A histidine on a helix of the target, a glycosyltransferase 28 domain protein from Sphingobium, marks the polar side of this site. An arginine-bearing loop lies beside it, and a hydrophobic surface spreads over the neighbouring helices. All structures and binding outcomes here are computational estimates, and none has been measured.

Target sequence: MILVTVGTQLPFDRLIRAMDALAPSLGQPVFAQVGKGKFRPRNMEWQATLEASEFDRLLNRASLIVSHAGTGTILLAQNMRKPLVIMARRSSLGEHRNDHQVATAKQMAGRPGVHVAETVDDLAPAIAIASREEVEAAIPSQREQLKAAIREFVG

Starting 90-residue minibinder: SKNKYFEEFMEEFIFEAKEYVEDLEEKIEKMGGKDKKKKKKLKKYLKLMKGLIKVMEDLAEKGDLFDIPLAFEIMMKYVLVKQKVDFLLE

Predicted structure:
């Protein structure tokens, strides 16, 4: 299944609306954490907030993550070795008080397993590319996951 | 270099963490007496998050490659604590 998350503190209805419109065509179930958003999806399952254990369970099940460009979510996806599509919040659209996420997205562009969607029209192509990436079925210990993530960051 | 990616990512992580903690402090200060138990719990998490940020800042200042595994571990601990705080703030 595809996990969509926008964090818990700021709305990101631009991403949630776009993923809701795409969900029927993605060929697998979609689950969205909508956070503070006001848009209520019609074509995918969703919740506003998730207990940490439930979020971790969804991360483990996810074949692909689509999210805002928050460093915490990027860290979790890298730690779990999940393909990731990110879209940055933009201050010009009232989505964040600054453009820090745009800087984060630029920095992560080109990293293995990370795909940037600059506009909503970029989401479907980015998801298609990310979906072709292999996902190992191994469930390593938390320590083994940490070691693997470090190797990817160091390059 | 290989470390430039990690250093830049950690800088962005620290920036976000500091923003989150500043906002959390304001939320805690605005909490009324009705939520004393919740406020006390949030204050404990706030103190822990601030401590983790300080450790991350100290590690970033060193700039030494052998500290990268520790820096990653500290960032992961911060994320896990933040998830608990996020749920309490729902």
């Amino acid at each position: 299944m595809i996990l969509v998350t926008v964090g818990t503190q700021l709305p990101f209805d631009r991403l949630i609306r776009a993923m809701d419109a795409l969900a029927p065509s993605l060929g697998q179930p979609v689950f969205a954490q909508v956070g503070k958003g006001k848009f209520r999806p019609r074509n995918m399952e969703w919740q506003a907030t998730l207990e940490a254990s439930e979020f971790d369970r969804l991360l483990n099940r996810a074949s692909l993550i689509v999210s805002h460009a928050g460093t915490g979510t990027i860290l979790l996806a890298q730690n779990m070795r999940k393909p990731l599509v990110i879209m940055a919040r933009r201050s010009s659209l009232g989505e964040h008080r600054n453009d820090h996420q745009v800087a984060t997205a630029k920095q992560m562009a080109g990293r293995p397993g990370v795909h940037v969607a600059e506009t909503v029209d970029d989401l479907a192509p980015a998801i298609a590319i990310a979906s072709r990436e292999e996902v190992e079925a191994a469930i390593p210990s938390q320590r083994e996951q940490l070691k693997a993530a470090i190797r990817e960051f160091v390059g | 270099s290989k470390n430039k990616y990690f250093e830049e990512f950690m800088e962005e992580f620290i920036f976000e963490a500091k923003e989150y903690v500043e906002d959390l402090e304001e939320k805690i200060e605005k909490m009324g007496g009705k939520d004393k138990k919740k406020k006390k719990k949030l204050k404990k998490y706030l103190k822990l998050m601030k401590g983790l940020i300080k450790v991350m800042e100290d590690l970033a200042e060193k700039g030494d490659l052998f500290d990268i595994p520790l820096a990653f571990e500290i960032m992961m601990k911060y994320v896990l604590v933040k998830q608990k705080v996020d749920f309490l703030l729902e």

The binder meets the site mainly with helices 1 and 3. Each candidate is built from the best design so far, called the parent, and compared with it. Swapped residues always belong to the binder, and the partners they touch belong to the target.

## Candidate 1: positions 5 and 55

Per the model, phenylalanine in place of Tyr5 and lysine in place of Val55 move binding upward. On helix 1, Tyr5 rests against target Arg111, while phenylalanine also reaches Met108. Dropping the hydroxyl plausibly suits that greasy neighbour. Position 55, on helix 2, has no lasting target contact either way, though its contribution cannot be separated. Binder Phe72 loses touch with Ile150. Both swaps carry forward into the new parent.

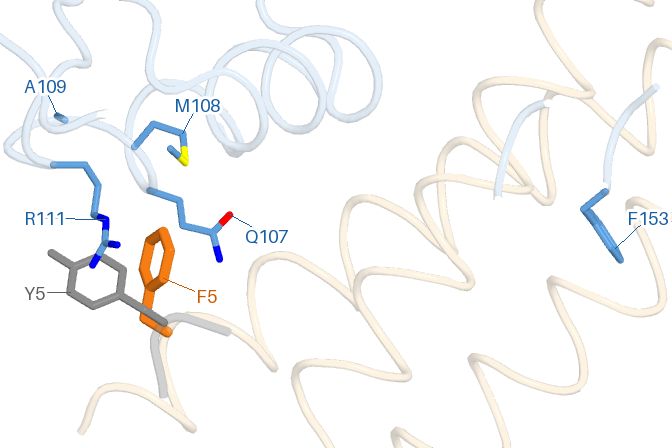
Phenylalanine in place of Tyr5 near target Gln107, Met108 and Arg111, with the old side chain gray, the new one orange and target residues blue. Each close-up shows one of several predicted models, with close polar atoms joined by dashes; the text goes by what most predictions agree on, which may be fewer bonds.

## Candidate 2: positions 5 and 13

With leucine in place of Phe5 and arginine in place of Phe13, predicted binding is far looser than the parent's. The model cannot place this binder reliably, so its new contacts are unknown. Helix 1 gives up the rings that lie against target Met108, Arg111 and Thr71. Burying a charge beside Thr71 could be costly, but either swap may be responsible.

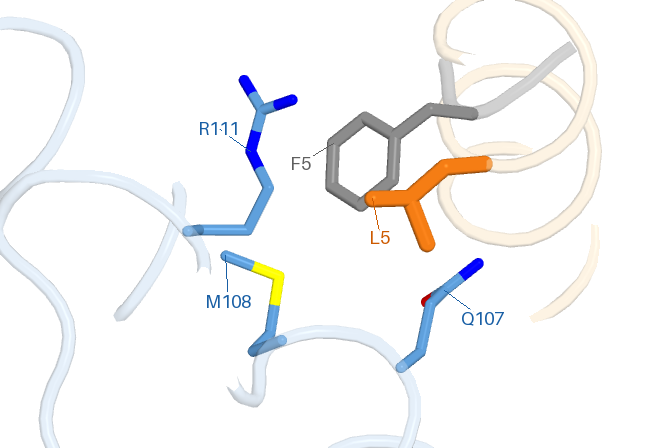
Leucine in place of Phe5, overlaid on the parent's pose beside target Gln107, Met108 and Arg111.

## Candidate 3: positions 5 and 77

Threonine in place of Phe5, together with phenylalanine in place of Lys77, computes as far worse than the parent. The short threonine leaves target Met108 and only grazes Gln107 and Arg111. On helix 3, Lys77 lies against Ile150 and Phe153, whereas phenylalanine keeps just Ile150. Thinner packing at either position could contribute.

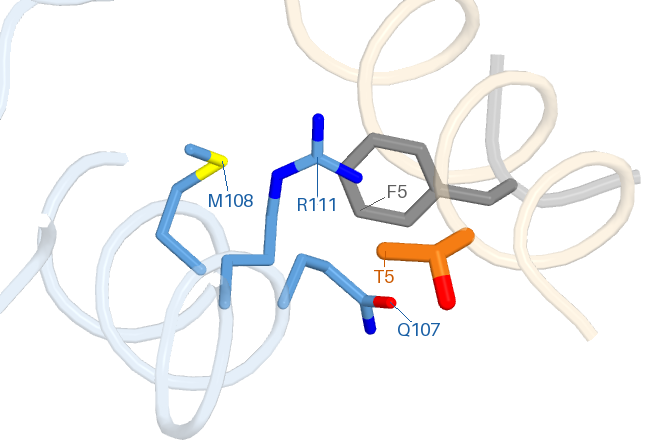
Threonine in place of Phe5, with target Gln107, Met108 and Arg111.

## Candidate 4: positions 8 and 87

Modelled binding moves neither up nor down with leucine in place of Glu8 and tyrosine in place of Phe87. On helix 1, leucine trades a backbone hydrogen bond with target Gln107 for simple contact. Near the end of helix 3, tyrosine stays against Glu51 and adds a hydrogen bond to it. These changes may be minor, or they may cancel. The parent stays.

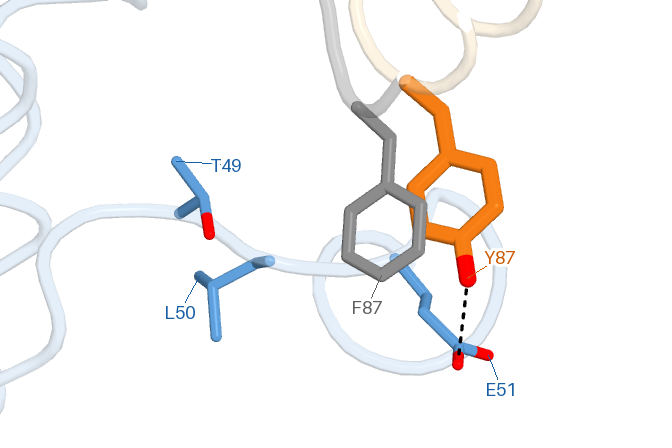
Tyrosine in place of Phe87, with target Thr49, Leu50 and Glu51.

## Candidate 5: positions 5 and 8

Histidine in place of Phe5 and glutamine in place of Glu8 leave predicted binding about level with the parent's. Glutamine touches target Gln107 without the former backbone hydrogen bond. Histidine loses Met108 and merely brushes Gln107 and Arg111, much as threonine does, so losing Met108 cannot by itself explain candidate 3. A flat ring may be what counts at position 5, although each replacement comes with a different second swap.

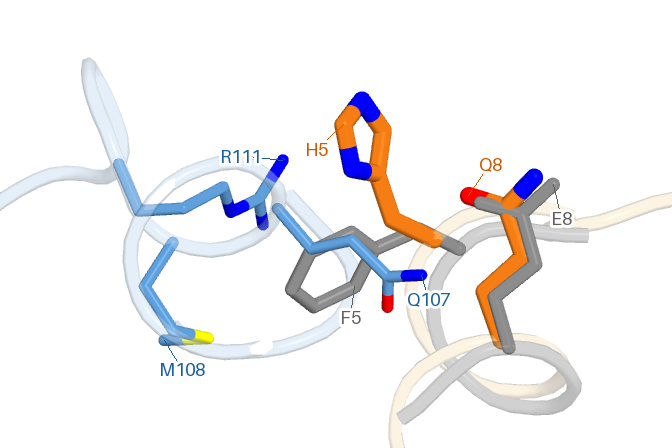
Histidine in place of Phe5 and glutamine in place of Glu8, near target Gln107, Met108 and Arg111.

## Candidate 6: positions 16 and 19

Against the parent, phenylalanine in place of Glu16 with aspartate in place of Glu19 is computed to be far worse. No dependable complex emerges. In the parent, these helix 1 glutamates engage the polar side of the site: Glu16 hydrogen-bonds to target Thr71, including its backbone, and Glu19 forms a salt bridge with Arg97 and a hydrogen bond with Asn98. Phenylalanine cannot replace the bonds to Thr71, and the shorter aspartate may fall short of its partners.

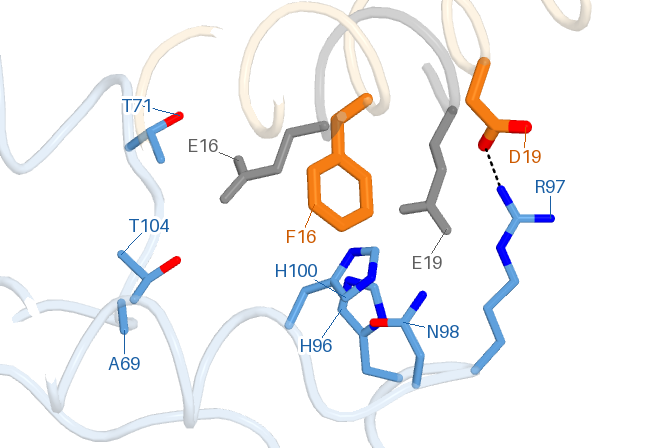
Phenylalanine in place of Glu16 and aspartate in place of Glu19, with target Thr71, Arg97, Asn98 and His100.

## Candidate 7: positions 77 and 79

The model shows binding holding steady with arginine in place of Lys77 and leucine in place of Val79. Arginine lets go of target Ile150 and Phe153, while leucine extends valine's contact with Leu76 to Gly72 and Leu75. Binder Phe5 and Phe9 pick up Phe153, Phe5 gains a backbone hydrogen bond with Gln107, and Asp86 loses its bond to Gln9. The contacts are redistributed without evident benefit.

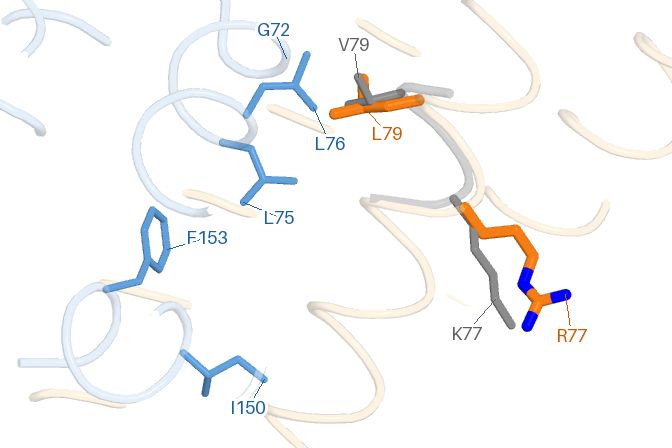
Leucine in place of Val79 and arginine in place of Lys77, with target Gly72, Leu75, Leu76, Ile150 and Phe153.

## Candidate 8: positions 12 and 72

Histidine in place of Glu12 and leucine in place of Phe72 are expected to bind more tightly than the parent. On helix 1, histidine preserves glutamate's hydrogen bonding with target His100 and also meets Ala103 and Gln107, suggesting that a polar ring can both bond and cover surface here. On helix 3, leucine touches Ile139, whereas phenylalanine touches Leu75 and Asn79. Binder Met76 gains Leu146, and Phe5 gains a backbone hydrogen bond with Gln107. The credit belongs to the pair, and both swaps join the parent.

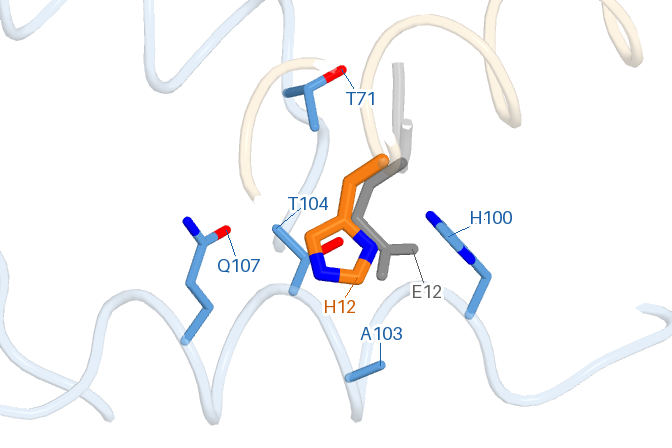
Histidine in place of Glu12, with target His100, Ala103, Thr104 and Gln107.

## Candidate 9: positions 86 and 87

Asparagine in place of Asp86 with tyrosine in place of Phe87 computes as equivalent to the parent. Asparagine keeps the hydrogen bond to target Thr8 and adds one to Gln9, so a charge seems unnecessary there. Tyrosine touches Leu50 as well as Glu51. The extra contacts at this end of helix 3 bring no apparent return, and neither swap is kept.

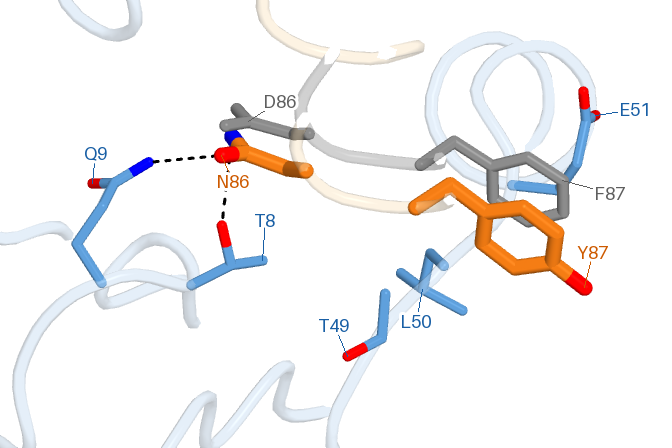
Asparagine in place of Asp86 and tyrosine in place of Phe87, with target Thr8, Gln9, Leu50 and Glu51.

## Candidate 10: positions 16 and 87

With aspartate in place of Glu16 and tyrosine in place of Phe87, modelled binding neither rises nor falls. Aspartate withdraws from target Gly70 and His100 but retains the hydrogen bonds to Thr71, which may be this position's essential job. Tyrosine simply stays against Glu51. Binder His12 gains Thr104 but loses its backbone bond with His100, Glu19 gains a bond to His96, and Glu90 loses one to Thr49.

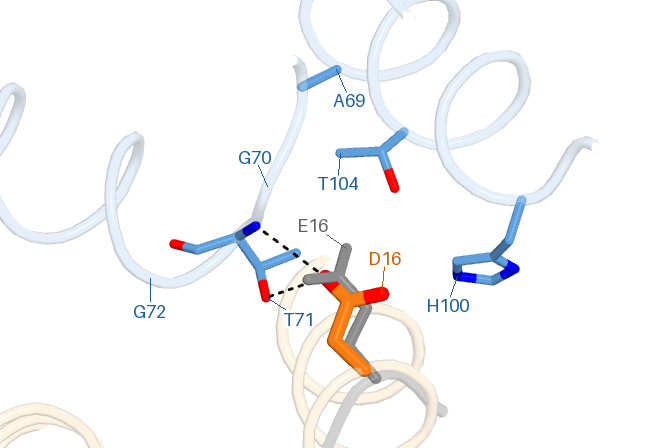
Aspartate in place of Glu16, with target Gly70, Thr71 and His100.

## Candidate 11: positions 16 and 76

Aspartate in place of Glu16 and leucine in place of Met76 are predicted to be indistinguishable from the parent. Aspartate again holds target Thr71, with the same shifts at binder His12 and Glu19. The new leucine on helix 3 keeps target Leu75 but exchanges target Leu76 and Leu146 for Asn79. Unlike phenylalanine at position 16, aspartate preserves the carboxylate, a likely reason it is tolerated.

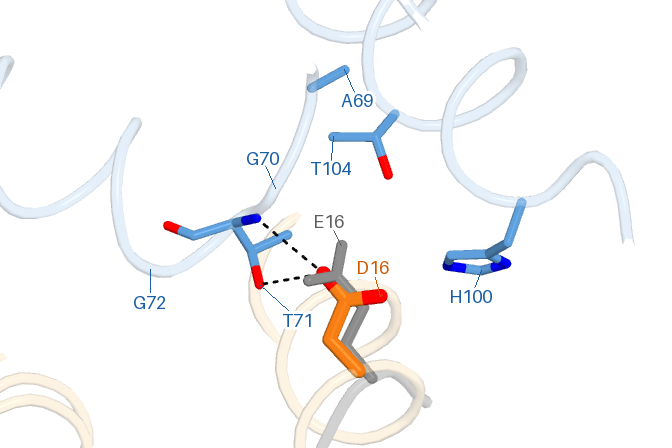
Aspartate in place of Glu16, beside target Ala69, Gly70, Thr71 and His100.

## Candidate 12: positions 44 and 75

The computed outcome for glutamate in place of Lys44 and lysine in place of Met75 is far worse than the parent's. The model finds no trustworthy binding arrangement. In the parent, Lys44 on helix 2 has no persistent target partner, while Met75 on helix 3 lies against target Leu75. A charge on that hydrophobic surface is the likelier culprit, though reversing the charge at position 44 could also disturb the binder.

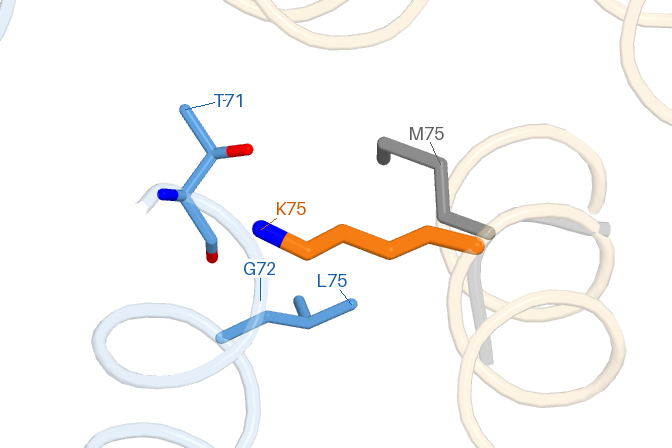
Lysine in place of Met75, overlaid on the parent's pose beside target Thr71, Gly72 and Leu75.

## Candidate 13: positions 80 and 83

Per the model, tyrosine in place of Leu80 and leucine in place of Gln83 leave binding where it was. On helix 3, tyrosine keeps target Ile150, gives up Leu146, reaches Leu76 and hydrogen-bonds to Asp56. Leucine settles against Ala52 and Phe55, which glutamine only skims. Binder Lys27 also bonds to Gln9. The interface looks fuller, and the contacts do not explain the lack of gain.

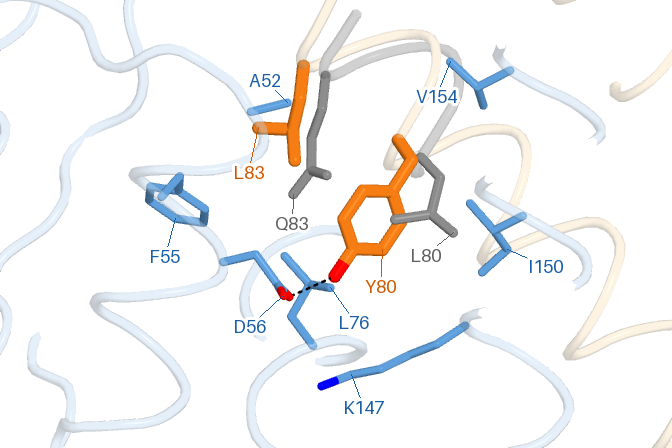
Tyrosine in place of Leu80 and leucine in place of Gln83, with target Ala52, Phe55, Asp56, Leu76 and Ile150.

## Candidate 14: positions 76 and 79

Leucine in place of both Met76 and Val79 is expected to bind about as well as the parent. Position 76 keeps only target Leu75, losing target Leu76 and Leu146. Position 79 holds target Leu76 and adds Gly72, while binder Leu72 gains Gln142. This stretch of helix 3 appears to accept different medium-sized hydrophobic side chains.

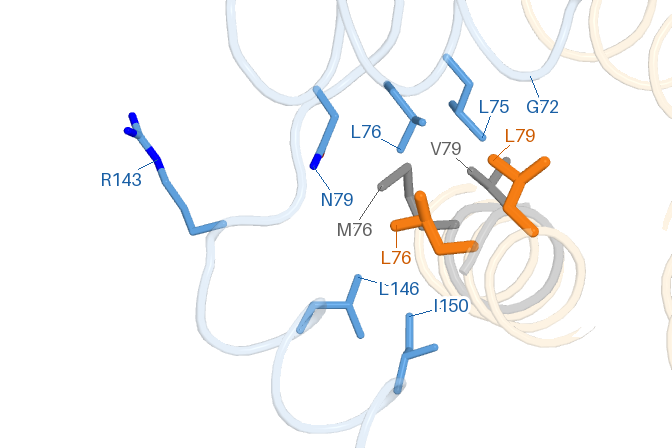
Leucine in place of Met76 and of Val79, with target Gly72, Leu75, Leu76 and Leu146.

## Candidate 15: positions 13 and 90

Leucine in place of Phe13 with glutamine in place of Glu90 is modelled as equivalent to the parent. Leucine still covers target Thr71, so hydrophobic character may matter more than a ring, consistent with the arginine in candidate 2. At the binder's tail, glutamine touches Thr49 without the former hydrogen bond. Binder Val79 gains Gly72, and Glu16 loses Gly70.

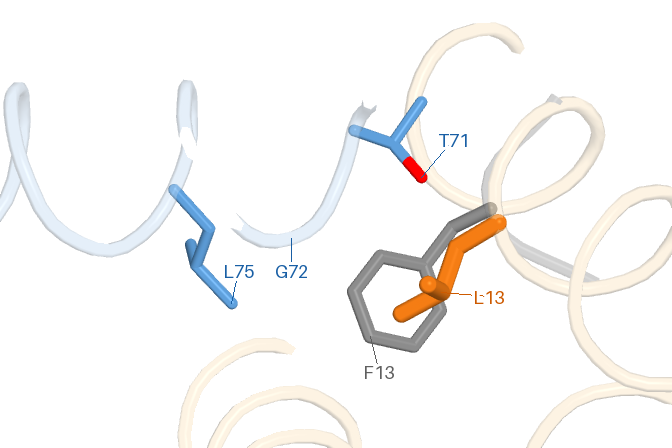
Leucine in place of Phe13, with target Thr71, Gly72 and Leu75.

## Candidate 16: positions 23 and 87

Arginine in place of both Asp23 and Phe87 moves predicted binding downward. On helix 1, Asp23 forms a salt bridge with target Arg97, and the swap puts two positive charges close together instead. Arg87 keeps the contact with Glu51 and adds a salt bridge, while binder Lys27 bonds to Gln9. Repulsion at Arg97 plausibly outweighs these additions, although the swaps are not tested separately.

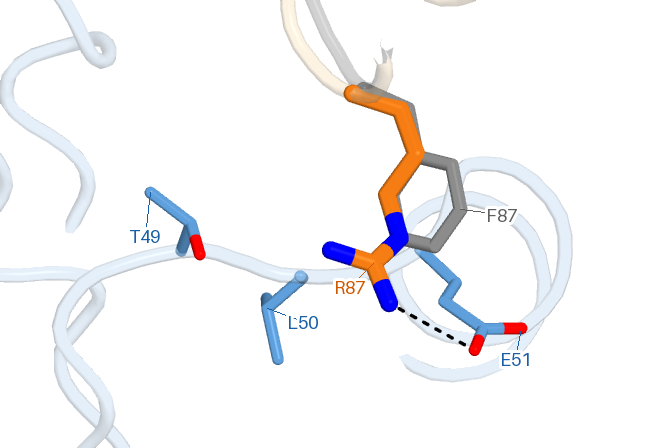
Arginine in place of Phe87, with target Thr49, Leu50 and Glu51.

## Candidate 17: positions 19 and 72

Tryptophan in place of Glu19 and glutamine in place of Leu72 are expected to bind more loosely than the parent. Tryptophan lies against target Leu10, His96 and Arg97, but forfeits the Arg97 salt bridge and the Asn98 hydrogen bond. Glutamine loses Ile139 and finds no regular partner, and binder Met76 loses Leu146. Both swaps arguably mismatch their surroundings, with a hydrophobic ring in a polar spot and an amide in a greasy one.

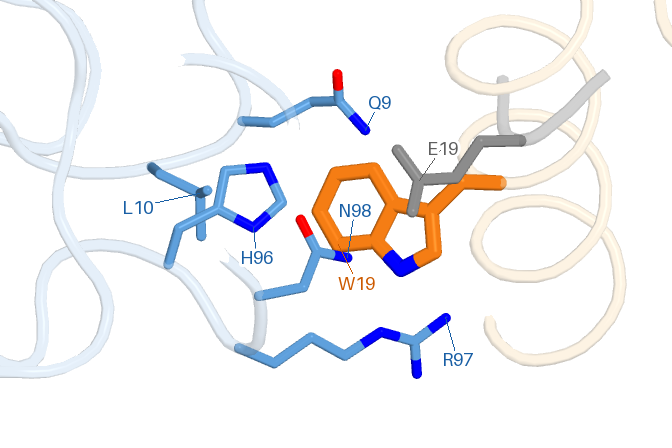
Tryptophan in place of Glu19, with target Leu10, His96, Arg97 and Asn98.

## Candidate 18: positions 77 and 79

Methionine in place of Lys77 with tryptophan in place of Val79 computes as worse than the parent. Lys77 only grazes target Ala149 and Ile150 in this parent, and methionine makes no sustained contact. Tryptophan keeps target Leu76 and adds Phe55 and Gly72, yet binder Glu16 loses His100 and Lys27 nears the like-charged target Lys36. Since leucine is tolerated at position 79, the larger ring may nudge the binder out of position. Losing the charge at position 77 could also matter.

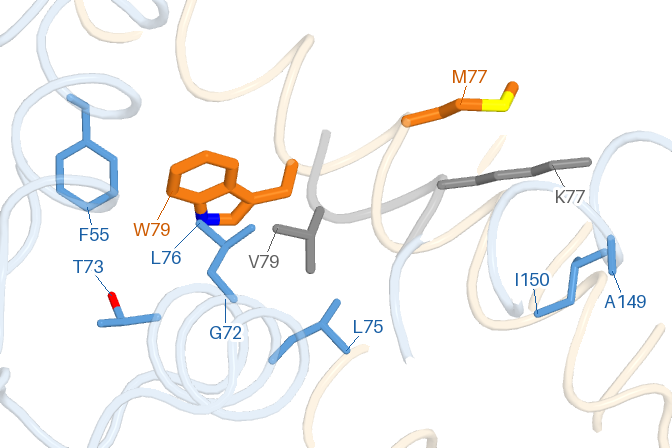
Tryptophan in place of Val79 and methionine in place of Lys77, with target Phe55, Gly72, Leu76, Ala149 and Ile150.

## The resulting design

The best design overall is candidate 8, which carries Phe5, His12, Lys55 and Leu72. It is predicted to bind better than the starting design, and its interface is modelled with confidence.

Final sequence: SKNKFFEEFMEHFIFEAKEYVEDLEEKIEKMGGKDKKKKKKLKKYLKLMKGLIKKMEDLAEKGDLFDIPLALEIMMKYVLVKQKVDFLLE

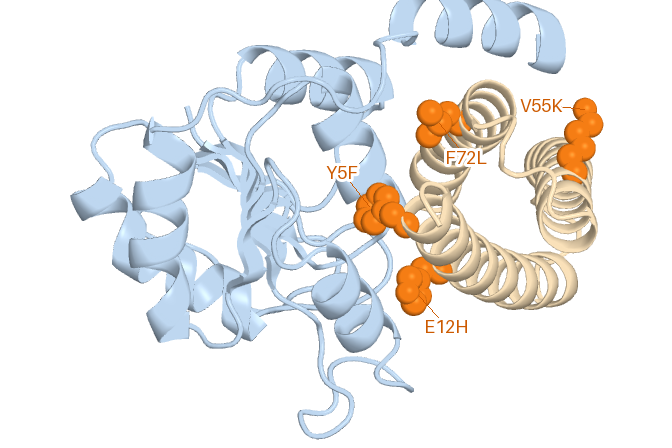
The whole final complex, with the target pale blue, the binder pale orange and side chains that differ from the start as orange spheres.

## What the target wants

On the polar side, the predictions favor an acid at binder position 16, either glutamate or aspartate, to hydrogen-bond with target Thr71. They favor Glu19 and Asp23 facing Arg97, with Glu19 also reaching Asn98. Histidine at position 12 is the preferred partner for His100, though its predicted gain is shared with Leu72.

On the hydrophobic side, they favor a ring at binder position 5, with phenylalanine meeting target Met108 and Arg111, and a nonpolar residue at 13 over Thr71. The binder's Phe9, never swapped, spans Thr71, Ile74, Leu75 and Met108. Medium-sized hydrophobic side chains at binder positions 72, 75, 76, 79 and 80 cover target Leu75, Leu76, Ile139, Leu146 and Ile150. Binder positions 8, 83, 86, 87 and 90 tolerate some change without predicted gain.

Because every swap comes in a pair, the warnings are inferences. The predictions argue against positive charge at binder positions 13, 23 and 75, against removing the acid at 16 or replacing Glu19, and against leucine or threonine at 5. They also disfavor glutamine at 72, tryptophan at 79 and hydrophobic replacements for Lys77. Added contacts alone often leave predicted binding unchanged, so matching each side chain to the local chemistry is the better guide.